Scientist: An aspartate juts from a helix near the start of our target, a turn away from a second aspartate, with a leucine beside them. The protein is a LexA repressor DNA-binding domain-containing protein from Bacillus sp. FJAT-26390, and the binder is a nanobody, with both chains numbered sequentially.

The target sequence is MDVIKRQDQILDFITSFISSNQHPPTVQQITDAVGLQSKSTTHGHLVRLKEKGILDWDYGDARTLRLVEDQVSE

The starting nanobody is QVQLVESGGGLVRTGGSLRLSCAASGSLSRYKLWKWYRQAPGLQREWIATILNNRYPLYASSVEGRFTGSRENEETVYLYLNNLEPEDTAVYYCEVRDSSTGESYWGQGTQVTVSS

In silico complex, binder last:
Amino acid sequence: MDVIKRQDQILDFITSFISSNQHPPTVQQITDAVGLQSKSTTHGHLVRLKEKGILDWDYGDARTLRLVEDQVSE
Amino acid sequence: QVQLVESGGGLVRTGGSLRLSCAASGSLSRYKLWKWYRQAPGLQREWIATILNNRYPLYASSVEGRFTGSRENEETVYLYLNNLEPEDTAVYYCEVRDSSTGESYWGQGTQVTVSS
């Protein structure tokens, strides 16, 4: 499977989860939802999404996982 | 009620470029996932791009470096198709997913045909 398609699946899950629950999913919940075998693999994808500016979080605190919003132009 | 209207498809020669657009009307949540897909004759629909914000769209490997997605505003996204090849011939579809409801809305598709 294309690695980038896996990242899209993760993004779909995170977006839906936050919208429904008003808090981010855990790394384990993401891992289970997209069918990955380890949290380490999932974390690697999350890092790639952060590098792309799509996700962010505070170091060491998965509860701060969030979607990066565009600012409204003024 | 959200309606999507796709446009910009057409016939181009190998190496040509097109700009596809997808315009939504109606009320959508703040967080939208805009996606582009394509379906060539006899093949399954293929995901090619996701746009959440303008800075860093996510692309399938098959189109990375040639296609560029952008969000024009809250209701309109574009897909710039560059260096087109005959293998890019397909119907191109736009989907918008409203993250607050989980609802997906689809456009009718726009045909892109690349001649040799």

Colleague: All the structures and binding changes here come from computation, not measurement. Each step edits the parent sequence, the best nanobody so far, which at the outset has no reliably predicted position on the target.

Scientist: Should Y31N in CDR1 with G102K in CDR3 count as a downgrade?

Colleague: Yes, a predicted downgrade. An aromatic ring gives way to a small amide and a flexible glycine to a charged lysine, but neither version docks convincingly, so contacts can't explain it.

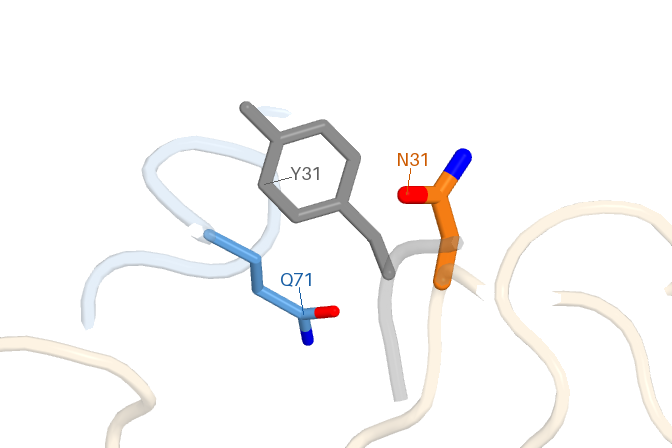
Y31N near target Q71, with the old binder laid onto the new pose, the old side chain gray, the new one orange and target residues blue. Here and below, any dashes link polar atoms that lie close in one sampled model; the text counts only contacts that most of the models share.

Scientist: Would it bind better or worse after Y31R with L58G in CDR2?

Colleague: Worse, the prediction says. The pair adds charge and removes hydrophobic surface, but the placement stays uncertain and I can't blame either edit. We keep the starting sequence.

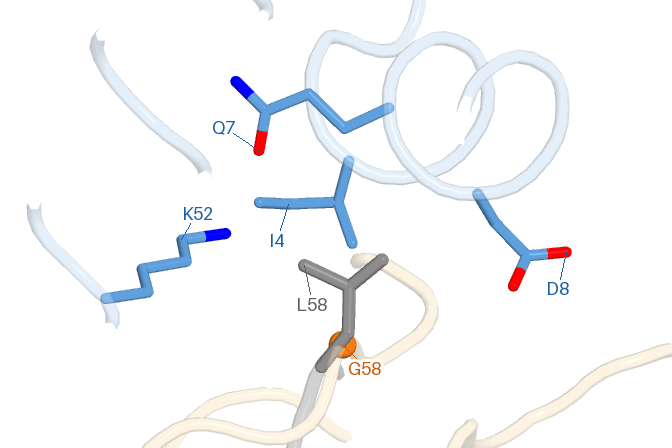
L58G with target I4, Q7, D8 and K52.

Scientist: How would you describe the impact of K35R in CDR1?

Colleague: Positive, most likely, and this becomes the parent sequence. The model now settles on a pose, with R35 forming salt bridges to both helix aspartates, the target's D8 and D12. Lysine has the same charge, so I infer that arginine's longer reach and broad, hydrogen-bonding tip are what suit the pair.

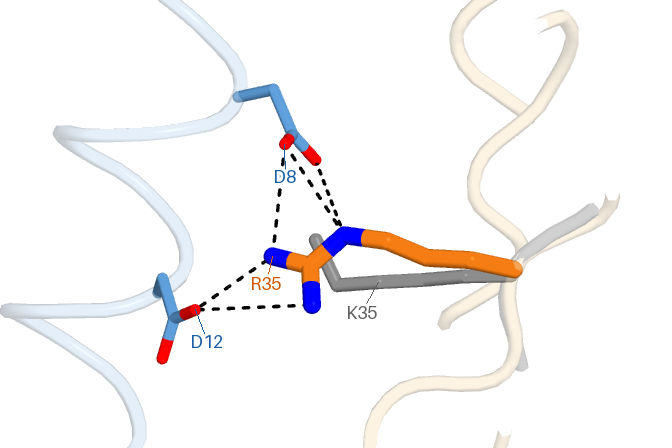
K35R with target D8 and D12.

Scientist: Is T50E in CDR2 a downgrade from that?

Colleague: Yes, a large one in the prediction. The binder's T50 hydrogen-bonds to the target's D8, and with glutamate there is no dependable pose. A longer, negative side chain probably crowds and repels that aspartate.

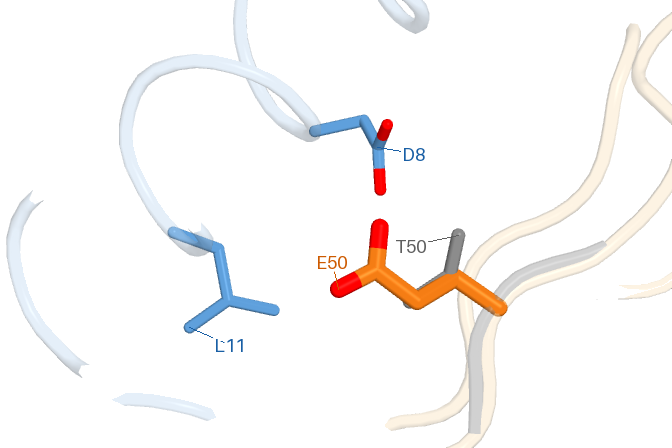
T50E with target D8 and L11, the variant laid onto the earlier pose.

Scientist: Better or worse with L33I and R35K, both in CDR1?

Colleague: Much worse, apparently, and the predicted pose dissolves. In the parent sequence, L33 rests against the target's L11 and D12 while R35 bridges the aspartates. Going back to lysine is a plausible cause, though isoleucine's different branching may contribute.

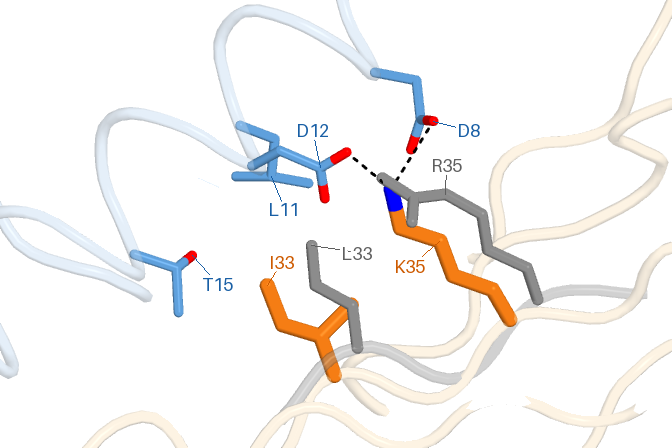
R35K and L33I with target D8, L11, D12 and T15.

Scientist: What impact does R30G in CDR1 have?

Colleague: Negligible, most likely, so we don't carry it forward. The binder's R30 makes a salt bridge with E69 in a target loop, whereas glycine has no lasting contact. Meanwhile the binder's S99 gains a hydrogen bond to the target's S19. Either the bridge is worth little or the new bond compensates.

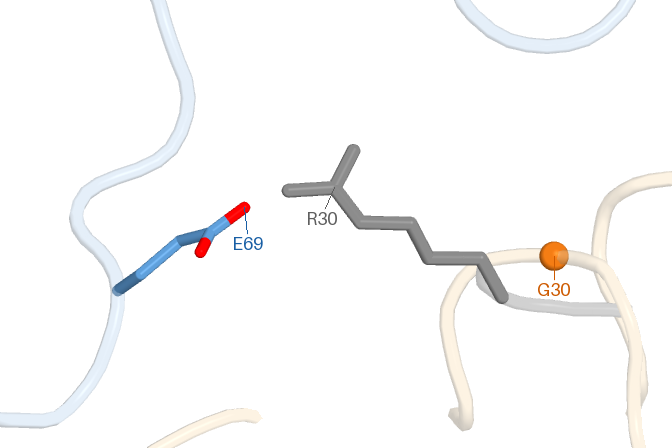
R30G with target E69.

Scientist: Would Y31H with S99T in CDR3 be a downgrade?

Colleague: No, essentially a lateral move in the model. The binder's Y31 lies against the target's L67, while histidine only grazes S19. T99 keeps serine's contact with the target's T15 and adds a hydrogen bond to S19. The binder's S61 also bonds to the target's D2, but the R30 salt bridge goes. Gains and losses seem to cancel, and the parent sequence stays.

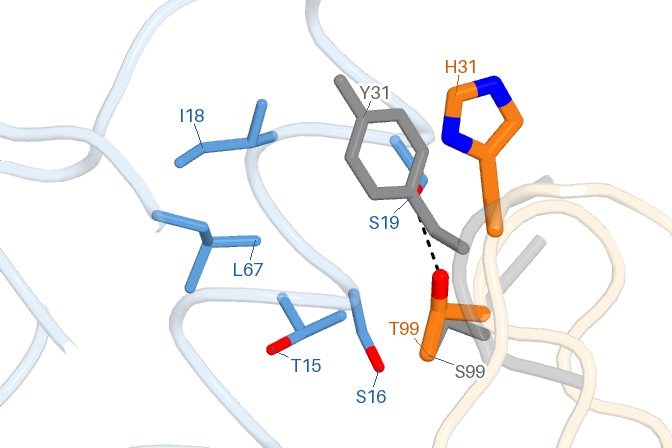
S99T and Y31H with target T15, S16, I18, S19 and L67.

Scientist: Does R30Y with R35K bind better or worse?

Colleague: Worse, by prediction, with no trustworthy pose. These edits replace the arginines that pair with the target's E69, D8 and D12. Since glycine is tolerated at binder position 30, I suspect the lysine more, though tyrosine isn't tested alone.

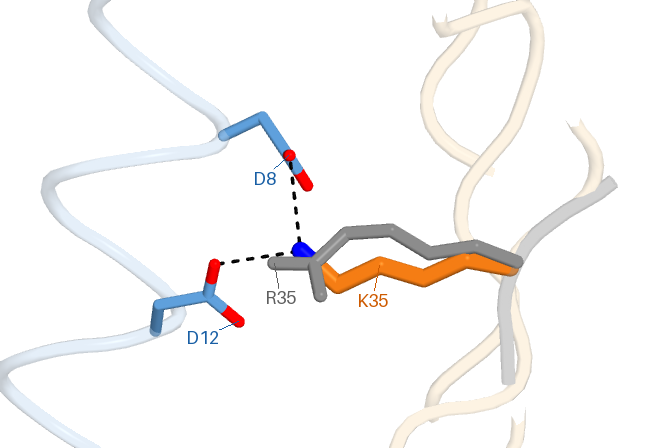
R35K with target D8 and D12.

Scientist: How would you describe the effect of R55L in CDR2?

Colleague: Negligible, as modelled, and it isn't kept. The arginine only brushes the target's V68, and leucine finds no stable partner, although the binder's L33 picks up the target's T15. This side chain seems to contribute little.

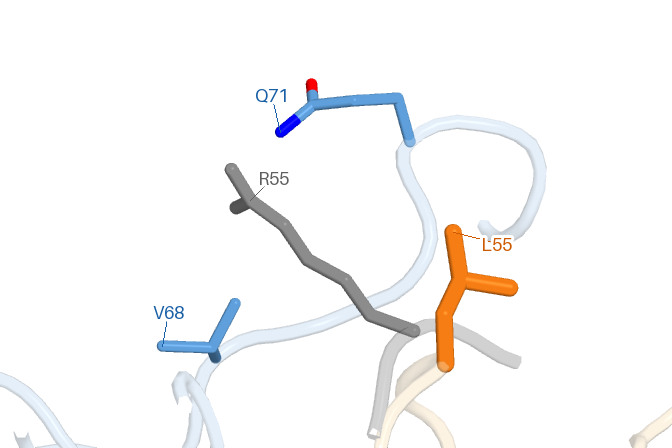
R55L with target V68 and Q71.

Scientist: Should we consider L58K a downgrade?

Colleague: Yes, a steep predicted downgrade. The binder's L58 nestles among the target's Q7, D8, L49, K52 and I54, and with lysine the model can't place the nanobody confidently. Despite the nearby aspartate, this pocket is partly hydrophobic and already has a lysine, so burying a positive charge is probably costly.

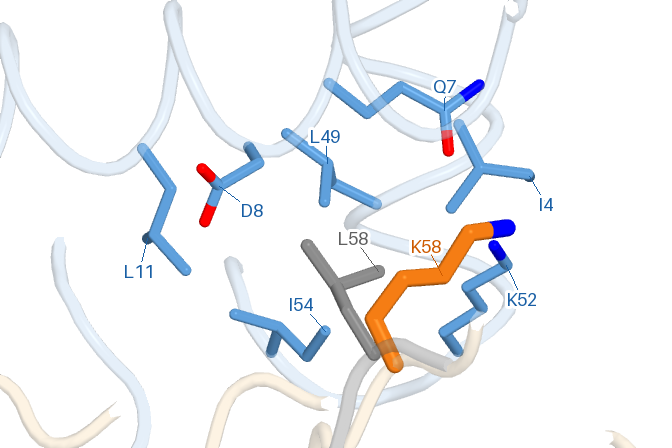
L58K with target I4, Q7, D8, L11, L49, K52 and I54, the variant laid onto the earlier pose.

Scientist: Better or worse after R30K with R97S in CDR3?

Colleague: Worse, we'd expect, and the pose becomes uncertain. The binder's R97 lies against the target's D12 and forms a salt bridge with it, which short, neutral serine cannot do. That looks more serious than swapping positive residues opposite the target's E69, but the edits aren't separated.

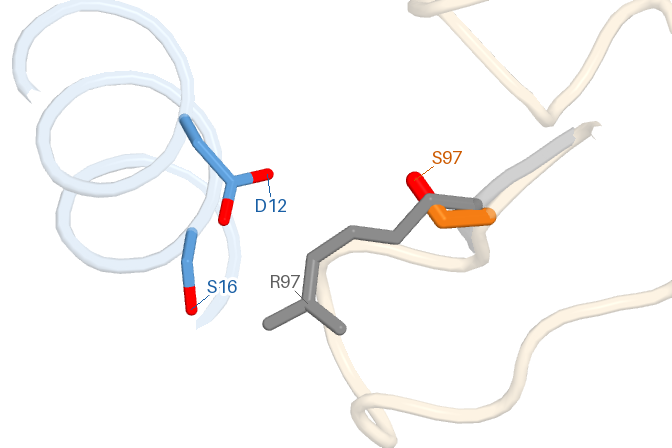
R97S with target D12 and S16.

Scientist: What about the impact of S99W?

Colleague: Strongly negative, most likely. Serine sits against the target's T15, and tryptophan leaves no convincing pose. Its double ring may be too large or wrongly shaped for that stretch of helix.

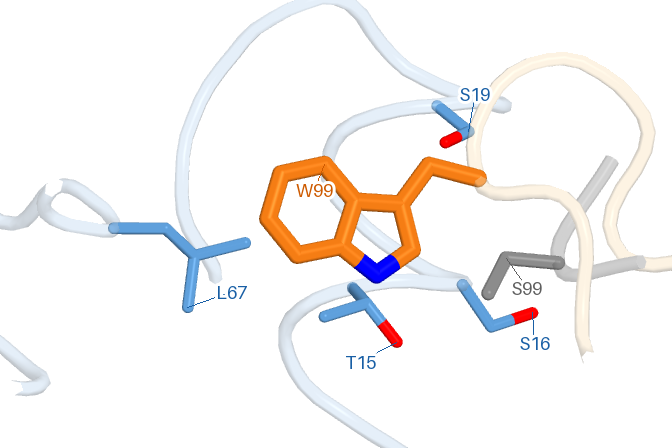
S99W with target T15, S16, S19 and L67.

Scientist: Is R35L with R97N a downgrade?

Colleague: Yes, a severe one computationally, with no reliable docking. The binder's R35 pairs with D8 and D12 on the target, and R97 also pairs with D12. Neutral replacements can make none of those salt bridges, which suggests the acidic patch needs positive partners.

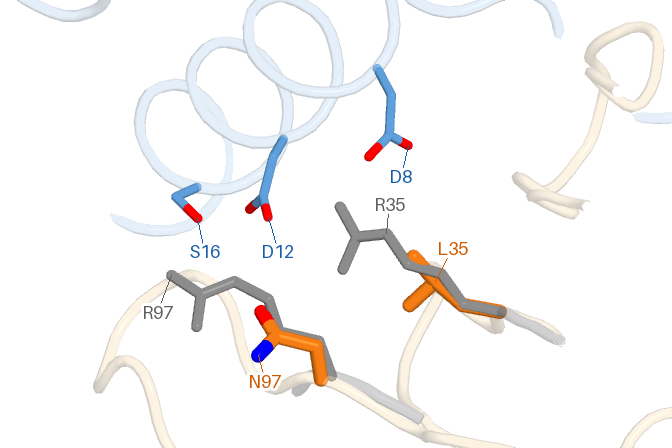
R35L and R97N with target D8, D12 and S16, the variant laid onto the earlier pose.

Scientist: Would T50K with L58Y bind better or worse?

Colleague: Far worse, according to the model, which loses the pose. Threonine's hydrogen bond to the target's D8 and leucine's fit in the neighbouring pocket are disturbed together. Lysine complements an aspartate in charge, but either larger side chain may lack room. The parent sequence still carries only K35R.

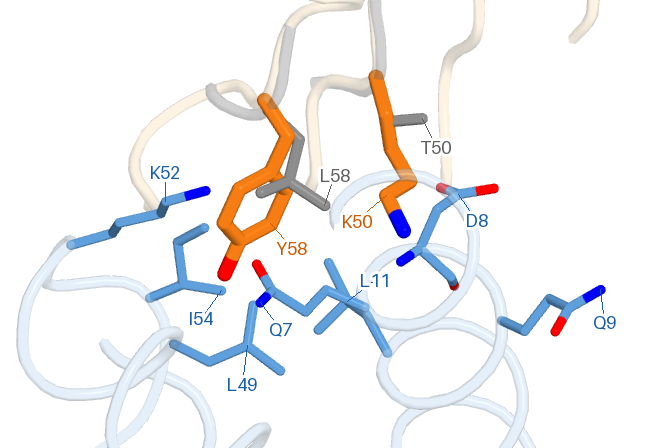
L58Y and T50K with target Q7, D8, Q9, L11, L49, K52 and I54, the variant laid onto the earlier pose.

Scientist: How would you describe Y59L in CDR2 together with S99F?

Colleague: Strongly positive, most likely, and both edits enter the parent sequence. Binder position 59 only skims the target's I4, before and after. Where S99 meets just the target's T15, F99 spreads across D12, T15 and S16. The binder's L33, L52 and N54 also gain packing against the target's T15, I54 and D70, respectively. A single flat ring may fit where tryptophan doesn't, though without S99F alone I can't give it all the credit.

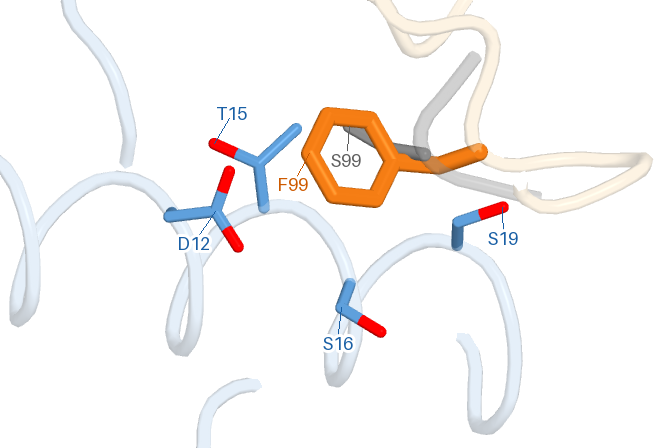
S99F with target D12, T15, S16 and S19.

Scientist: Is L33A with N54S in CDR2 a downgrade from there?

Colleague: No, a predicted upgrade, and we keep both. Alanine gives up leucine's packing on the target's L11, D12 and T15. The binder's N54 contacts the target's D70 and the backbone of Q71, whereas S54 hydrogen-bonds to the backbone of G53 and meets V68 through both packing and a backbone-to-backbone bond.

Its neighbours shift too. The binder's N53 trades a bond to the target's V68 for packing on E69 and a backbone bond with D70, and the binder's R55 bonds to D70 through its backbone. The binder's L52 leaves the target's I54, and its R71 loses a salt bridge to D70. CDR2 may lie better along the target's loop this way, but either edit could be responsible.

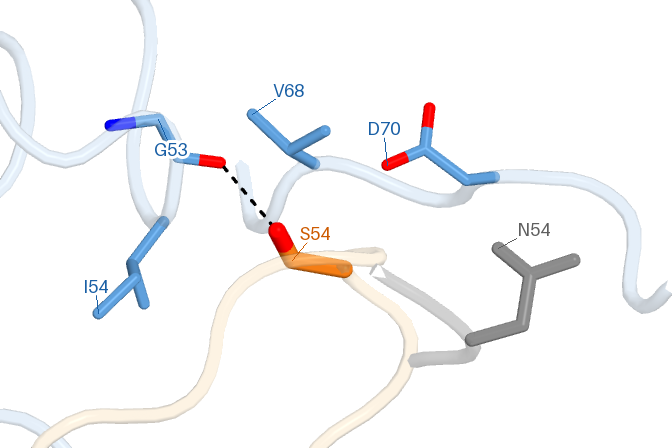
N54S with target G53, I54, V68 and D70, the old binder laid onto the new pose.

Scientist: Which design comes out best overall?

Colleague: That one, carrying L33A, K35R, N54S, Y59L and S99F. It has a confidently modelled interface and is predicted to bind far better than the start.

Its sequence is QVQLVESGGGLVRTGGSLRLSCAASGSLSRYKAWRWYRQAPGLQREWIATILNSRYPLLASSVEGRFTGSRENEETVYLYLNNLEPEDTAVYYCEVRDFSTGESYWGQGTQVTVSS

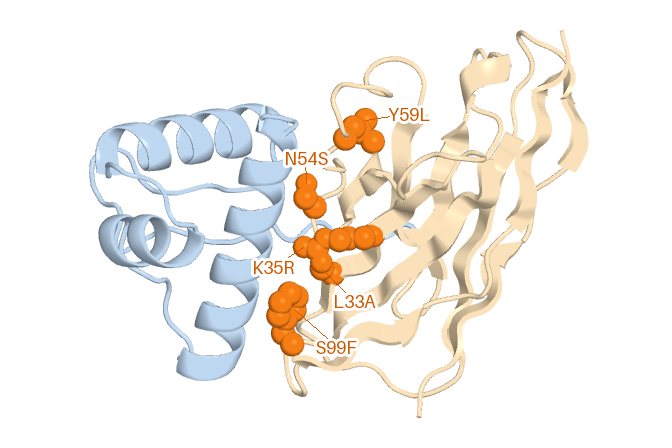
The final complex, with the target pale blue, the binder pale orange and side chains that differ from the start as orange spheres.

Scientist: So what does this target want from a binder?

Colleague: The predictions favor arginines at binder positions 35 and 97 facing the target's D8 and D12, with a small hydrogen-bonding T50 beside D8. Around that core they favor hydrophobic packing: the binder's L58 in the pocket by the target's L11 and I54, F99 along the helix at T15, and framework W47 against the target's I4, K5 and D8, though W47 is never varied. Binder residues 53 to 55 hold the target's V68 and D70 largely through backbone bonds, and the arginine side chains at 30 and 55 look replaceable.

The predictions argue against lysine at binder position 35, glutamate at 50, lysine at 58 and tryptophan at 99. On the weaker evidence of paired edits, they also discourage neutral residues at 35 and 97 and larger ones at 50 and 58.